User: The target is transcription elongation factor GreA from Chloroflexota, possibly a single domain of it.

Target sequence: MSEHTIYLTPDGLKKLEQELEYLRTVRRQEIAQRLRAALEEEGTLENAEYDDAKNEQAFVEGRILTLENMLKNAVIIEESKSSDEVRVGSRVTVVEIGSNAKETYRLVGSAEADPTQGRISNESPLGRALLGHRVGDEVAVEAPAGTLRFRIVAIE

Starting binder: SKYERVVELLKRISRTAYIMGIFSNEKIRKEFYEAVEAFEKNPDNYKGLKEFIEKYKDKVSPKVKELLEELAEVIR

In silico complex, binder last:
Amino acid sequence: MSEHTIYLTPDGLKKLEQELEYLRTVRRQEIAQRLRAALEEEGTLENAEYDDAKNEQAFVEGRILTLENMLKNAVIIEESKSSDEVRVGSRVTVVEIGSNAKETYRLVGSAEADPTQGRISNESPLGRALLGHRVGDEVAVEAPAGTLRFRIVAIE
Amino acid sequence: SKYERVVELLKRISRTAYIMGIFSNEKIRKEFYEAVEAFEKNPDNYKGLKEFIEKYKDKVSPKVKELLEELAEVIR
Repeated sequence: MSEHTIYLTPDGLKKLEQELEYLRTVRRQEIAQRLRAALEEEGTLENAEYDDAKNEQAFVEGRILTLENMLKNAVIIEESKSSDEVRVGSRVTVVEIGSNAKETYRLVGSAEADPTQGRISNESPLGRALLGHRVGDEVAVEAPAGTLRFRIVAIE
Repeated sequence: SKYERVVELLKRISRTAYIMGIFSNEKIRKEFYEAVEAFEKNPDNYKGLKEFIEKYKDKVSPKVKELLEELAEVIR
């Protein structure tokens, strides 16, 4: 779904992947052992240890699903110096809001524009909207048929 | 529906081409909207759209080319 794209630095991605791996391998197995032990003790589903383990299982499985969805919809952004801005000459990577696809453009003067090679004019609506913005910024670009929104994910 | 999908793609192509400065070329802009008008007058006739796609798919940005190819598949 278009509004579920999340933006992560490489470190943020690593942390989420590590949490997911821990839940999948360590926590899931610990809970399975607790459930087995509770059932073997009396063979009943109505004991406090069984109920506690089932509640914890639901929490862990829910967290796993949340992390899986986040990672599926993640777009990796460079950890940039926040003062770096789009300028004429910049190579800018964006993602349209609602899309996971990255698009890379080189911002150039009008005389050097060549849309077929991804060189967009600094005077085009997209070029004007990108100028002066930083990694992580969202820009809105007005067109006659509606507004397009982009997130800047890299500037080179 | 197929009609709704085509209309959605045409709106997306129009907006993307505009913001990238492709429509500063008046010939491309005029021919695009002529193809759209022909489709609007007769939604069962894709001839104008198909001709536009073939003529311009390699004369636009990579993103607009993707959208034109998607449109071509829908109206195939």

Reply: All structures and binding outcomes here are computed predictions, not experimental measurements.

User: Is the S24E variant predicted to be a stronger or weaker binder than the starting design?

Reply: Neither, about on par. The binder's loop residue Ser24 has no stable contact with the target, and glutamate only grazes target Ser124. The starting design remains the incumbent.

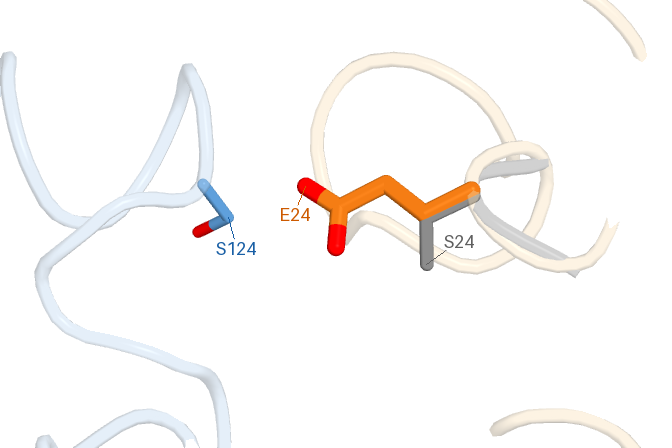
S24E near target Ser124, with the old side chain gray, the new one orange and target residues blue. Dashes in these pictures mark polar contacts in a single prediction; the text follows the consensus of the predictions, so the two can differ.

User: Is V60I predicted to be the better binder here?

Reply: No, predicted far worse. The binder's Val60 sits in a loop, brushing target Pro115 and Thr116, and isoleucine leaves no reliable bound arrangement. There may be no room for an extra carbon, though such light contacts hardly explain the drop.

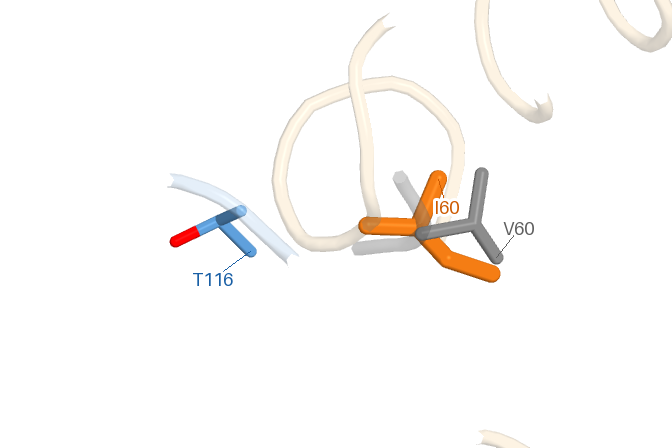
V60I beside target Thr116.

User: Would R12I make a stronger or a weaker candidate for binding?

Reply: Weaker, the predictions suggest. Neither side chain at this helix 1 position holds a steady target contact, but the binder's Arg15 loses target Ala143 and Gly146, and its Ile19 loses target Leu126. The effect looks indirect, perhaps a shift of the helix.

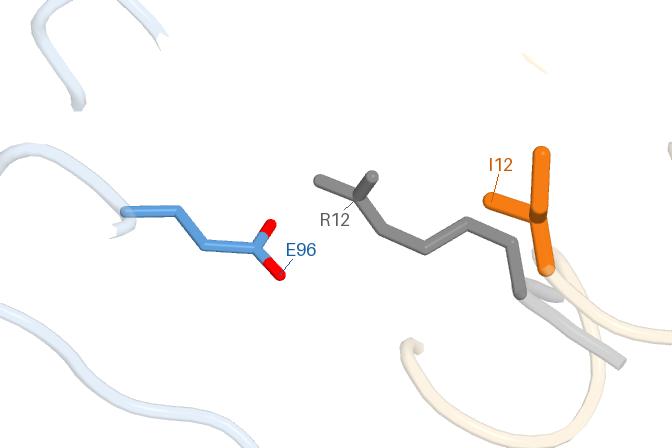
R12I with target Glu96.

User: Does R15W damage the interface?

Reply: Yes, predicted binding suffers. The binder's Arg15, in helix 1, lies against target Ala143, Ala145, Gly146 and Leu148 and hydrogen-bonds to the Ala145 backbone. Tryptophan keeps the packing but not the bond, and its rigid rings may suit this loop poorly.

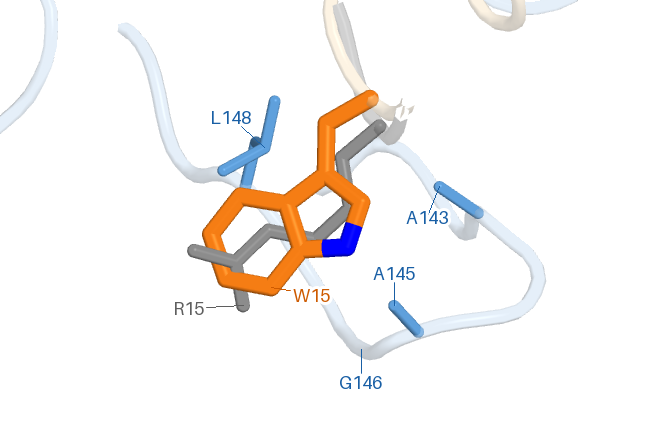
R15W with target Ala143, Ala145, Gly146 and Leu148.

User: Is G21I expected to bind more strongly or more weakly than the incumbent?

Reply: Far more weakly. The binder's Gly21, in the loop after helix 1, just touches target Ser124 and Pro125. With isoleucine, the complex cannot be modelled with confidence. The loop may need glycine's small size or its unusual backbone freedom.

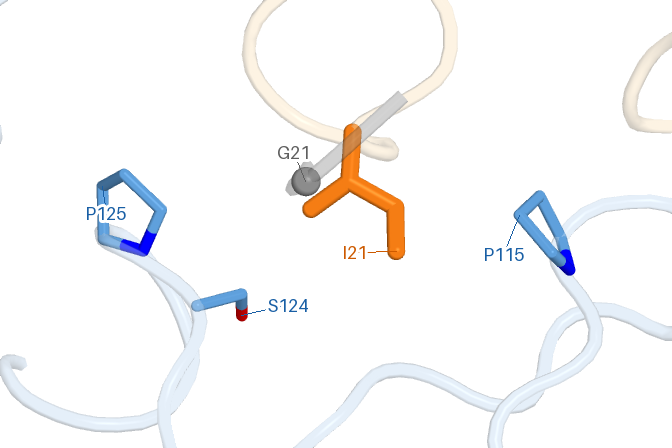
G21I near target Pro115, Ser124 and Pro125.

User: Is R15F predicted to bind better?

Reply: No, predicted much worse, with no trustworthy placement on the target. Phenylalanine replaces the binder's flexible, polar arginine with a stiff, nonpolar ring, which presumably adapts badly to the target loop around Ala145.

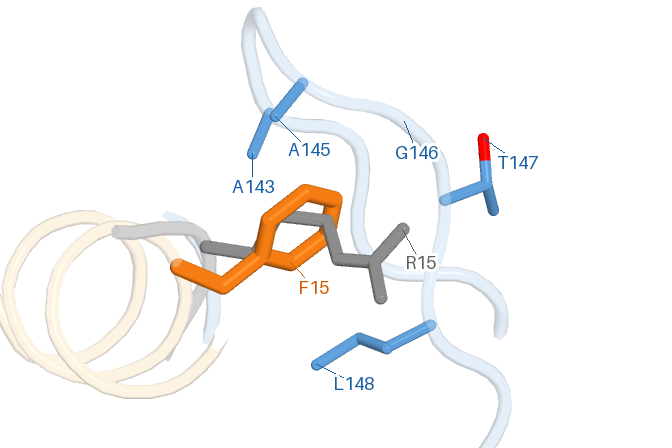
R15F beside the target stretch from Ala143 to Leu148.

User: Would Y18Q be a stronger or a weaker candidate?

Reply: Much weaker, going by the prediction. The binder's Tyr18, in helix 1, rests on target Pro125, Ala143 and Pro144, whereas the glutamine variant finds no dependable binding position. Aromatic rings stack well on prolines, and glutamine probably cannot replace that broad surface.

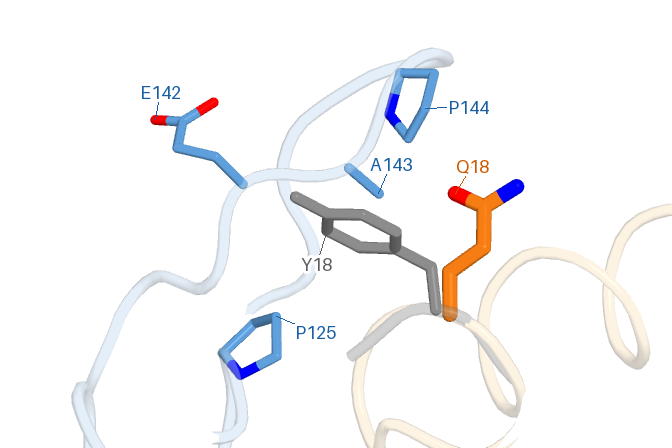
Y18Q with target Pro125, Glu142, Ala143 and Pro144.

User: Does R15H harm the interface?

Reply: Yes, binding is expected to suffer. Histidine keeps target Ala145 and Leu148 but gives up Ala143, Gly146 and the backbone hydrogen bond. Even a small, polar ring seems a poor fit at binder position 15.

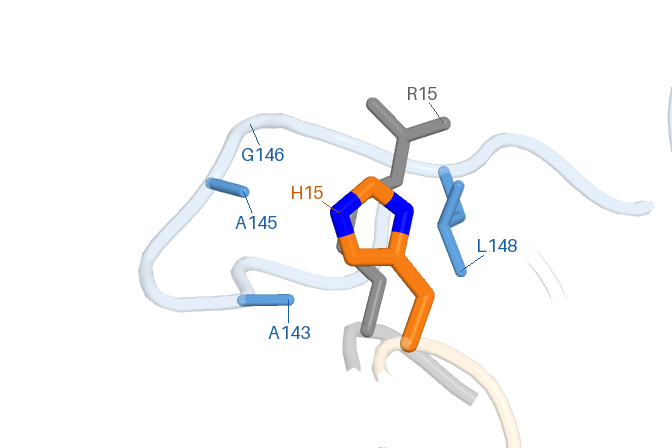
R15H with target Ala143, Ala145, Gly146 and Leu148.

User: Is S61T modelled as stronger or weaker than the incumbent?

Reply: Neither, roughly level. Serine and threonine both lean on target Pro115 from this binder loop. The binder's Met20 picks up target Leu126 while its Pro62 leaves target Thr116, possibly an even trade. The incumbent stays.

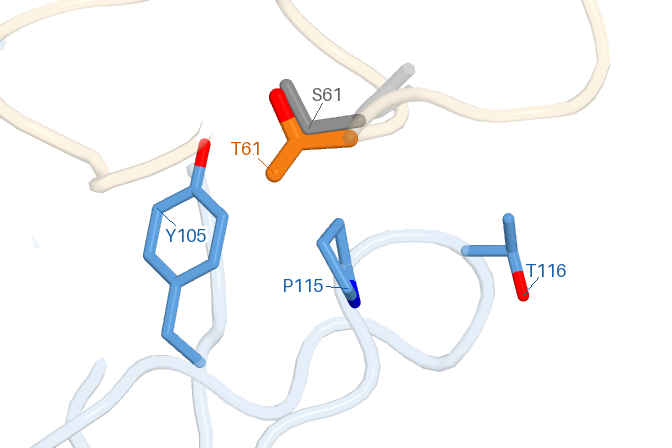
S61T near target Tyr105, Pro115 and Thr116.

User: Is M20E predicted to be the better binder?

Reply: Yes, predicted better. The binder's Met20, in helix 1, packs against target Tyr105. Glutamate keeps that packing and adds a hydrogen bond to the tyrosine, whose hydroxyl is a natural partner for a carboxylate. This plausibly outweighs the binder's Pro62 losing target Thr116 and its Glu66 approaching the like-charged target Glu103. M20E becomes the incumbent.

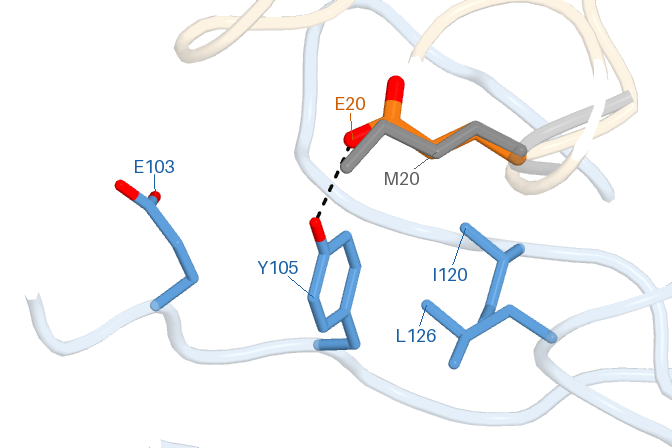
M20E with target Glu103, Tyr105, Ile120 and Leu126.

User: Would adding R15Q give a stronger or a weaker candidate?

Reply: Stronger, as modelled. In the incumbent, the binder's Arg15 touches target Ala143, Ala145 and Leu148, now without its hydrogen bond. Glutamine keeps the same partners, and the binder's Lys11 settles against Ala145. A shorter but still flexible side chain may let the helix sit more snugly. The incumbent becomes M20E+R15Q.

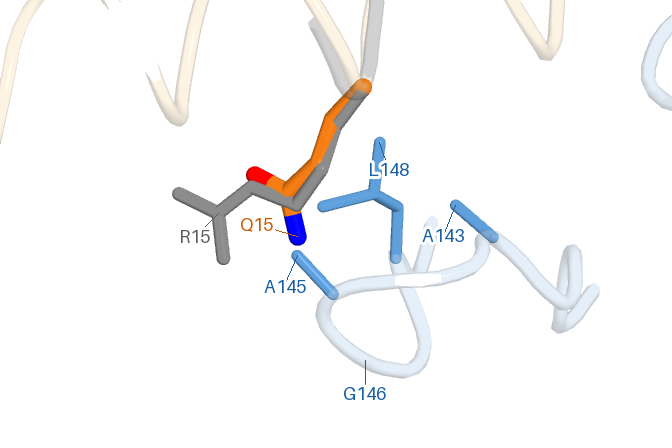
R15Q with target Ala143, Ala145, Gly146 and Leu148.

User: Does N45D damage the interface?

Reply: No, predicted binding holds about steady. This binder loop position makes no lasting target contact as asparagine or aspartate, so the new charge probably faces solvent. The mutation is not kept.

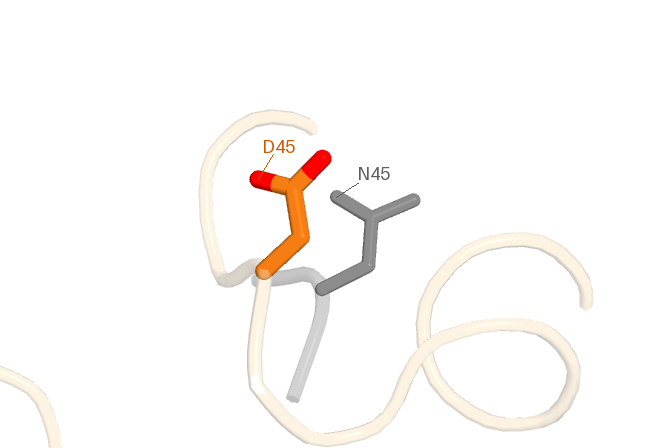
N45D, with no target residue close enough to draw.

User: Is I22D predicted to be stronger or weaker than the incumbent?

Reply: Far weaker. The binder's loop residue Ile22 makes a nonpolar contact with target Pro115, and aspartate leaves the binding arrangement uncertain. Pressing a charge against proline would likely cost it its surrounding water with no hydrogen bond in return.

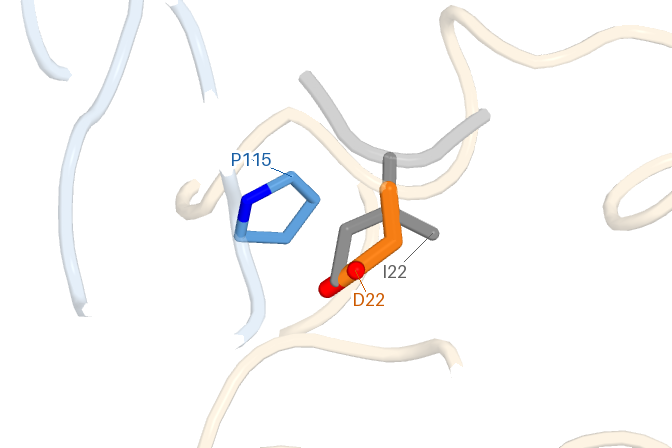
I22D, overlaid on the earlier design's pose, beside target Pro115.

User: Is I19F predicted to bind better?

Reply: No, predicted far worse. The binder's Ile19, in helix 1, nestles among target Leu126, Val141, Leu148 and Phe150, and its backbone hydrogen-bonds to that of Leu126. Phenylalanine keeps the bond and most of the packing but loses Val141, while the binder's Lys11 leaves target Ala145. The flat ring probably mismatches this hydrophobic pocket.

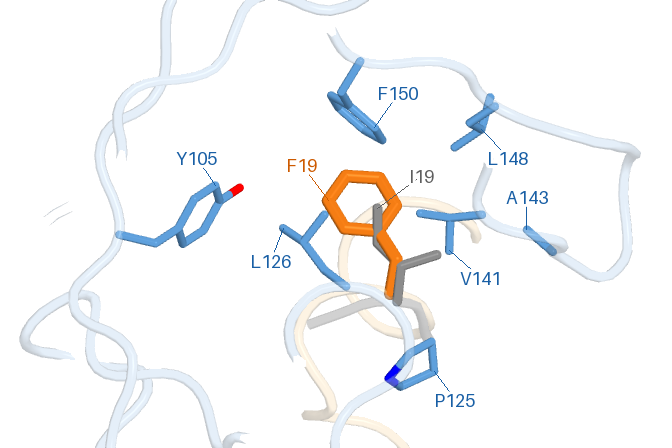
I19F with target Leu126, Val141, Leu148, Phe150 and their neighbours.

User: Would I19L be a stronger or a weaker candidate?

Reply: Much weaker, by prediction. Leucine also keeps the backbone bond and target Leu126, Leu148 and Phe150, and also misses Val141. It is the same size as isoleucine but branches farther from the backbone, which suggests the pocket selects for shape as well as hydrophobicity.

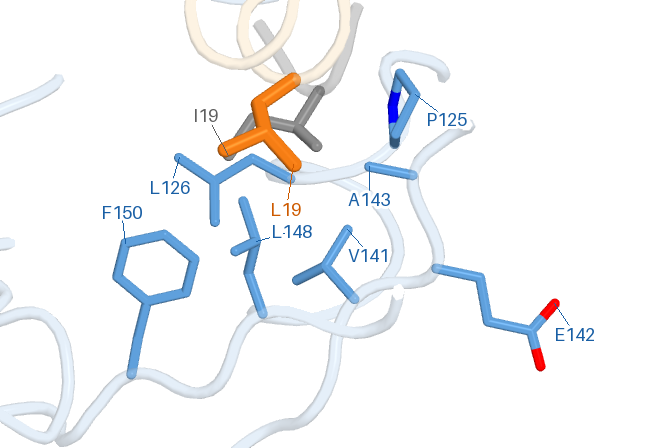
I19L with target Leu126, Val141, Leu148, Phe150 and their neighbours.

User: Does Q15E hurt the interface?

Reply: No, binding is expected to hold. Glutamate retains target Leu148 but loses Ala143 and Ala145, so the contacts don't explain the tie. Across the variants at binder position 15, a slim, flexible side chain seems to matter more than any particular contact. Gln15 stays.

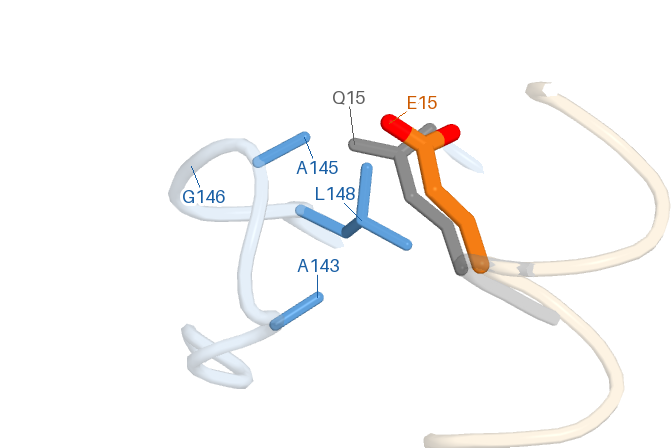
Q15E with target Ala143, Ala145, Gly146 and Leu148.

User: Is T16Y modelled as stronger or weaker than the incumbent?

Reply: Stronger. The binder's Thr16, in helix 1, has no consistent target contact. Tyrosine reaches target Leu148 and Phe150 and hydrogen-bonds to target Glu96, while the binder's Gln15 gains a hydrogen bond to the target's Ala145 backbone. A ring tipped with a hydroxyl seems well matched to a hydrophobic patch bordered by an acid. T16Y joins the incumbent.

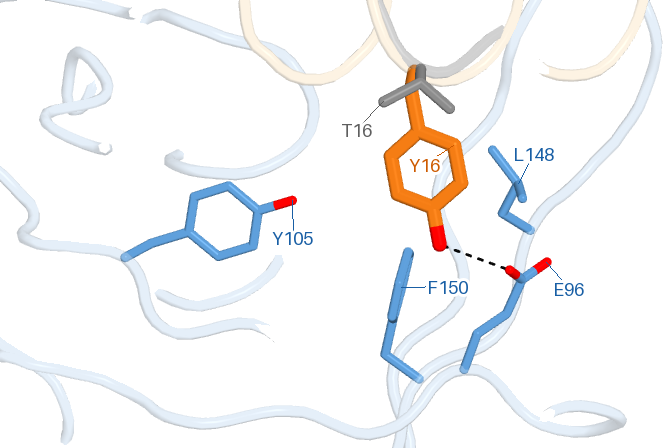
T16Y with target Glu96, Tyr105, Leu148 and Phe150.

User: Which design is best overall?

Reply: M20E+R15Q+T16Y, which is predicted to bind far better than the starting design and has a confidently modelled interface.

Final binder: SKYERVVELLKRISQYAYIEGIFSNEKIRKEFYEAVEAFEKNPDNYKGLKEFIEKYKDKVSPKVKELLEELAEVIR

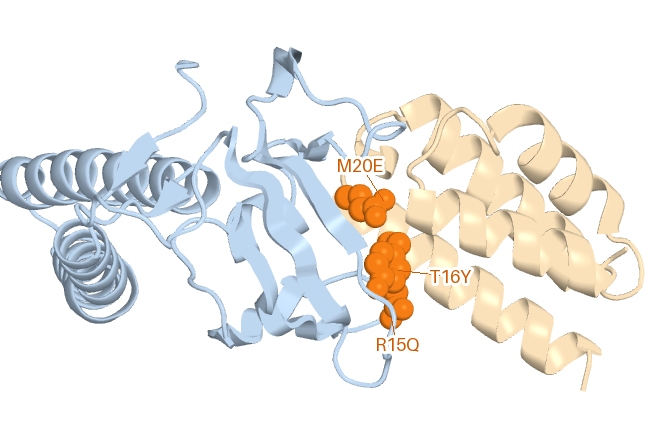
The final complex, with the target pale blue, the binder pale orange and the mutated side chains as orange spheres.

User: What does this target want from a binder?

Reply: The predictions favor an interface carried by the binder's helix 1 and the loop after it. At its centre is Ile19, fitted to target Leu126, Val141, Leu148 and Phe150. Tyr16 extends that packing and bonds to target Glu96, Tyr18 covers target Pro125 and Pro144, and Ile22 gives target Pro115 a nonpolar partner.

Around this core they favor polar side chains: glutamate at binder position 20 to bond with target Tyr105, and flexible glutamine or glutamate at 15. In the final model, the binder's Arg12 and Lys63 also form salt bridges with target Glu96 and Glu103, respectively.

On the binder, they disfavor aromatic rings at 15, leucine or phenylalanine at 19, glutamine at 18, aspartate at 22, and isoleucine in place of Arg12, Gly21 or Val60. The changes tried at 24, 45 and 61 make little predicted difference.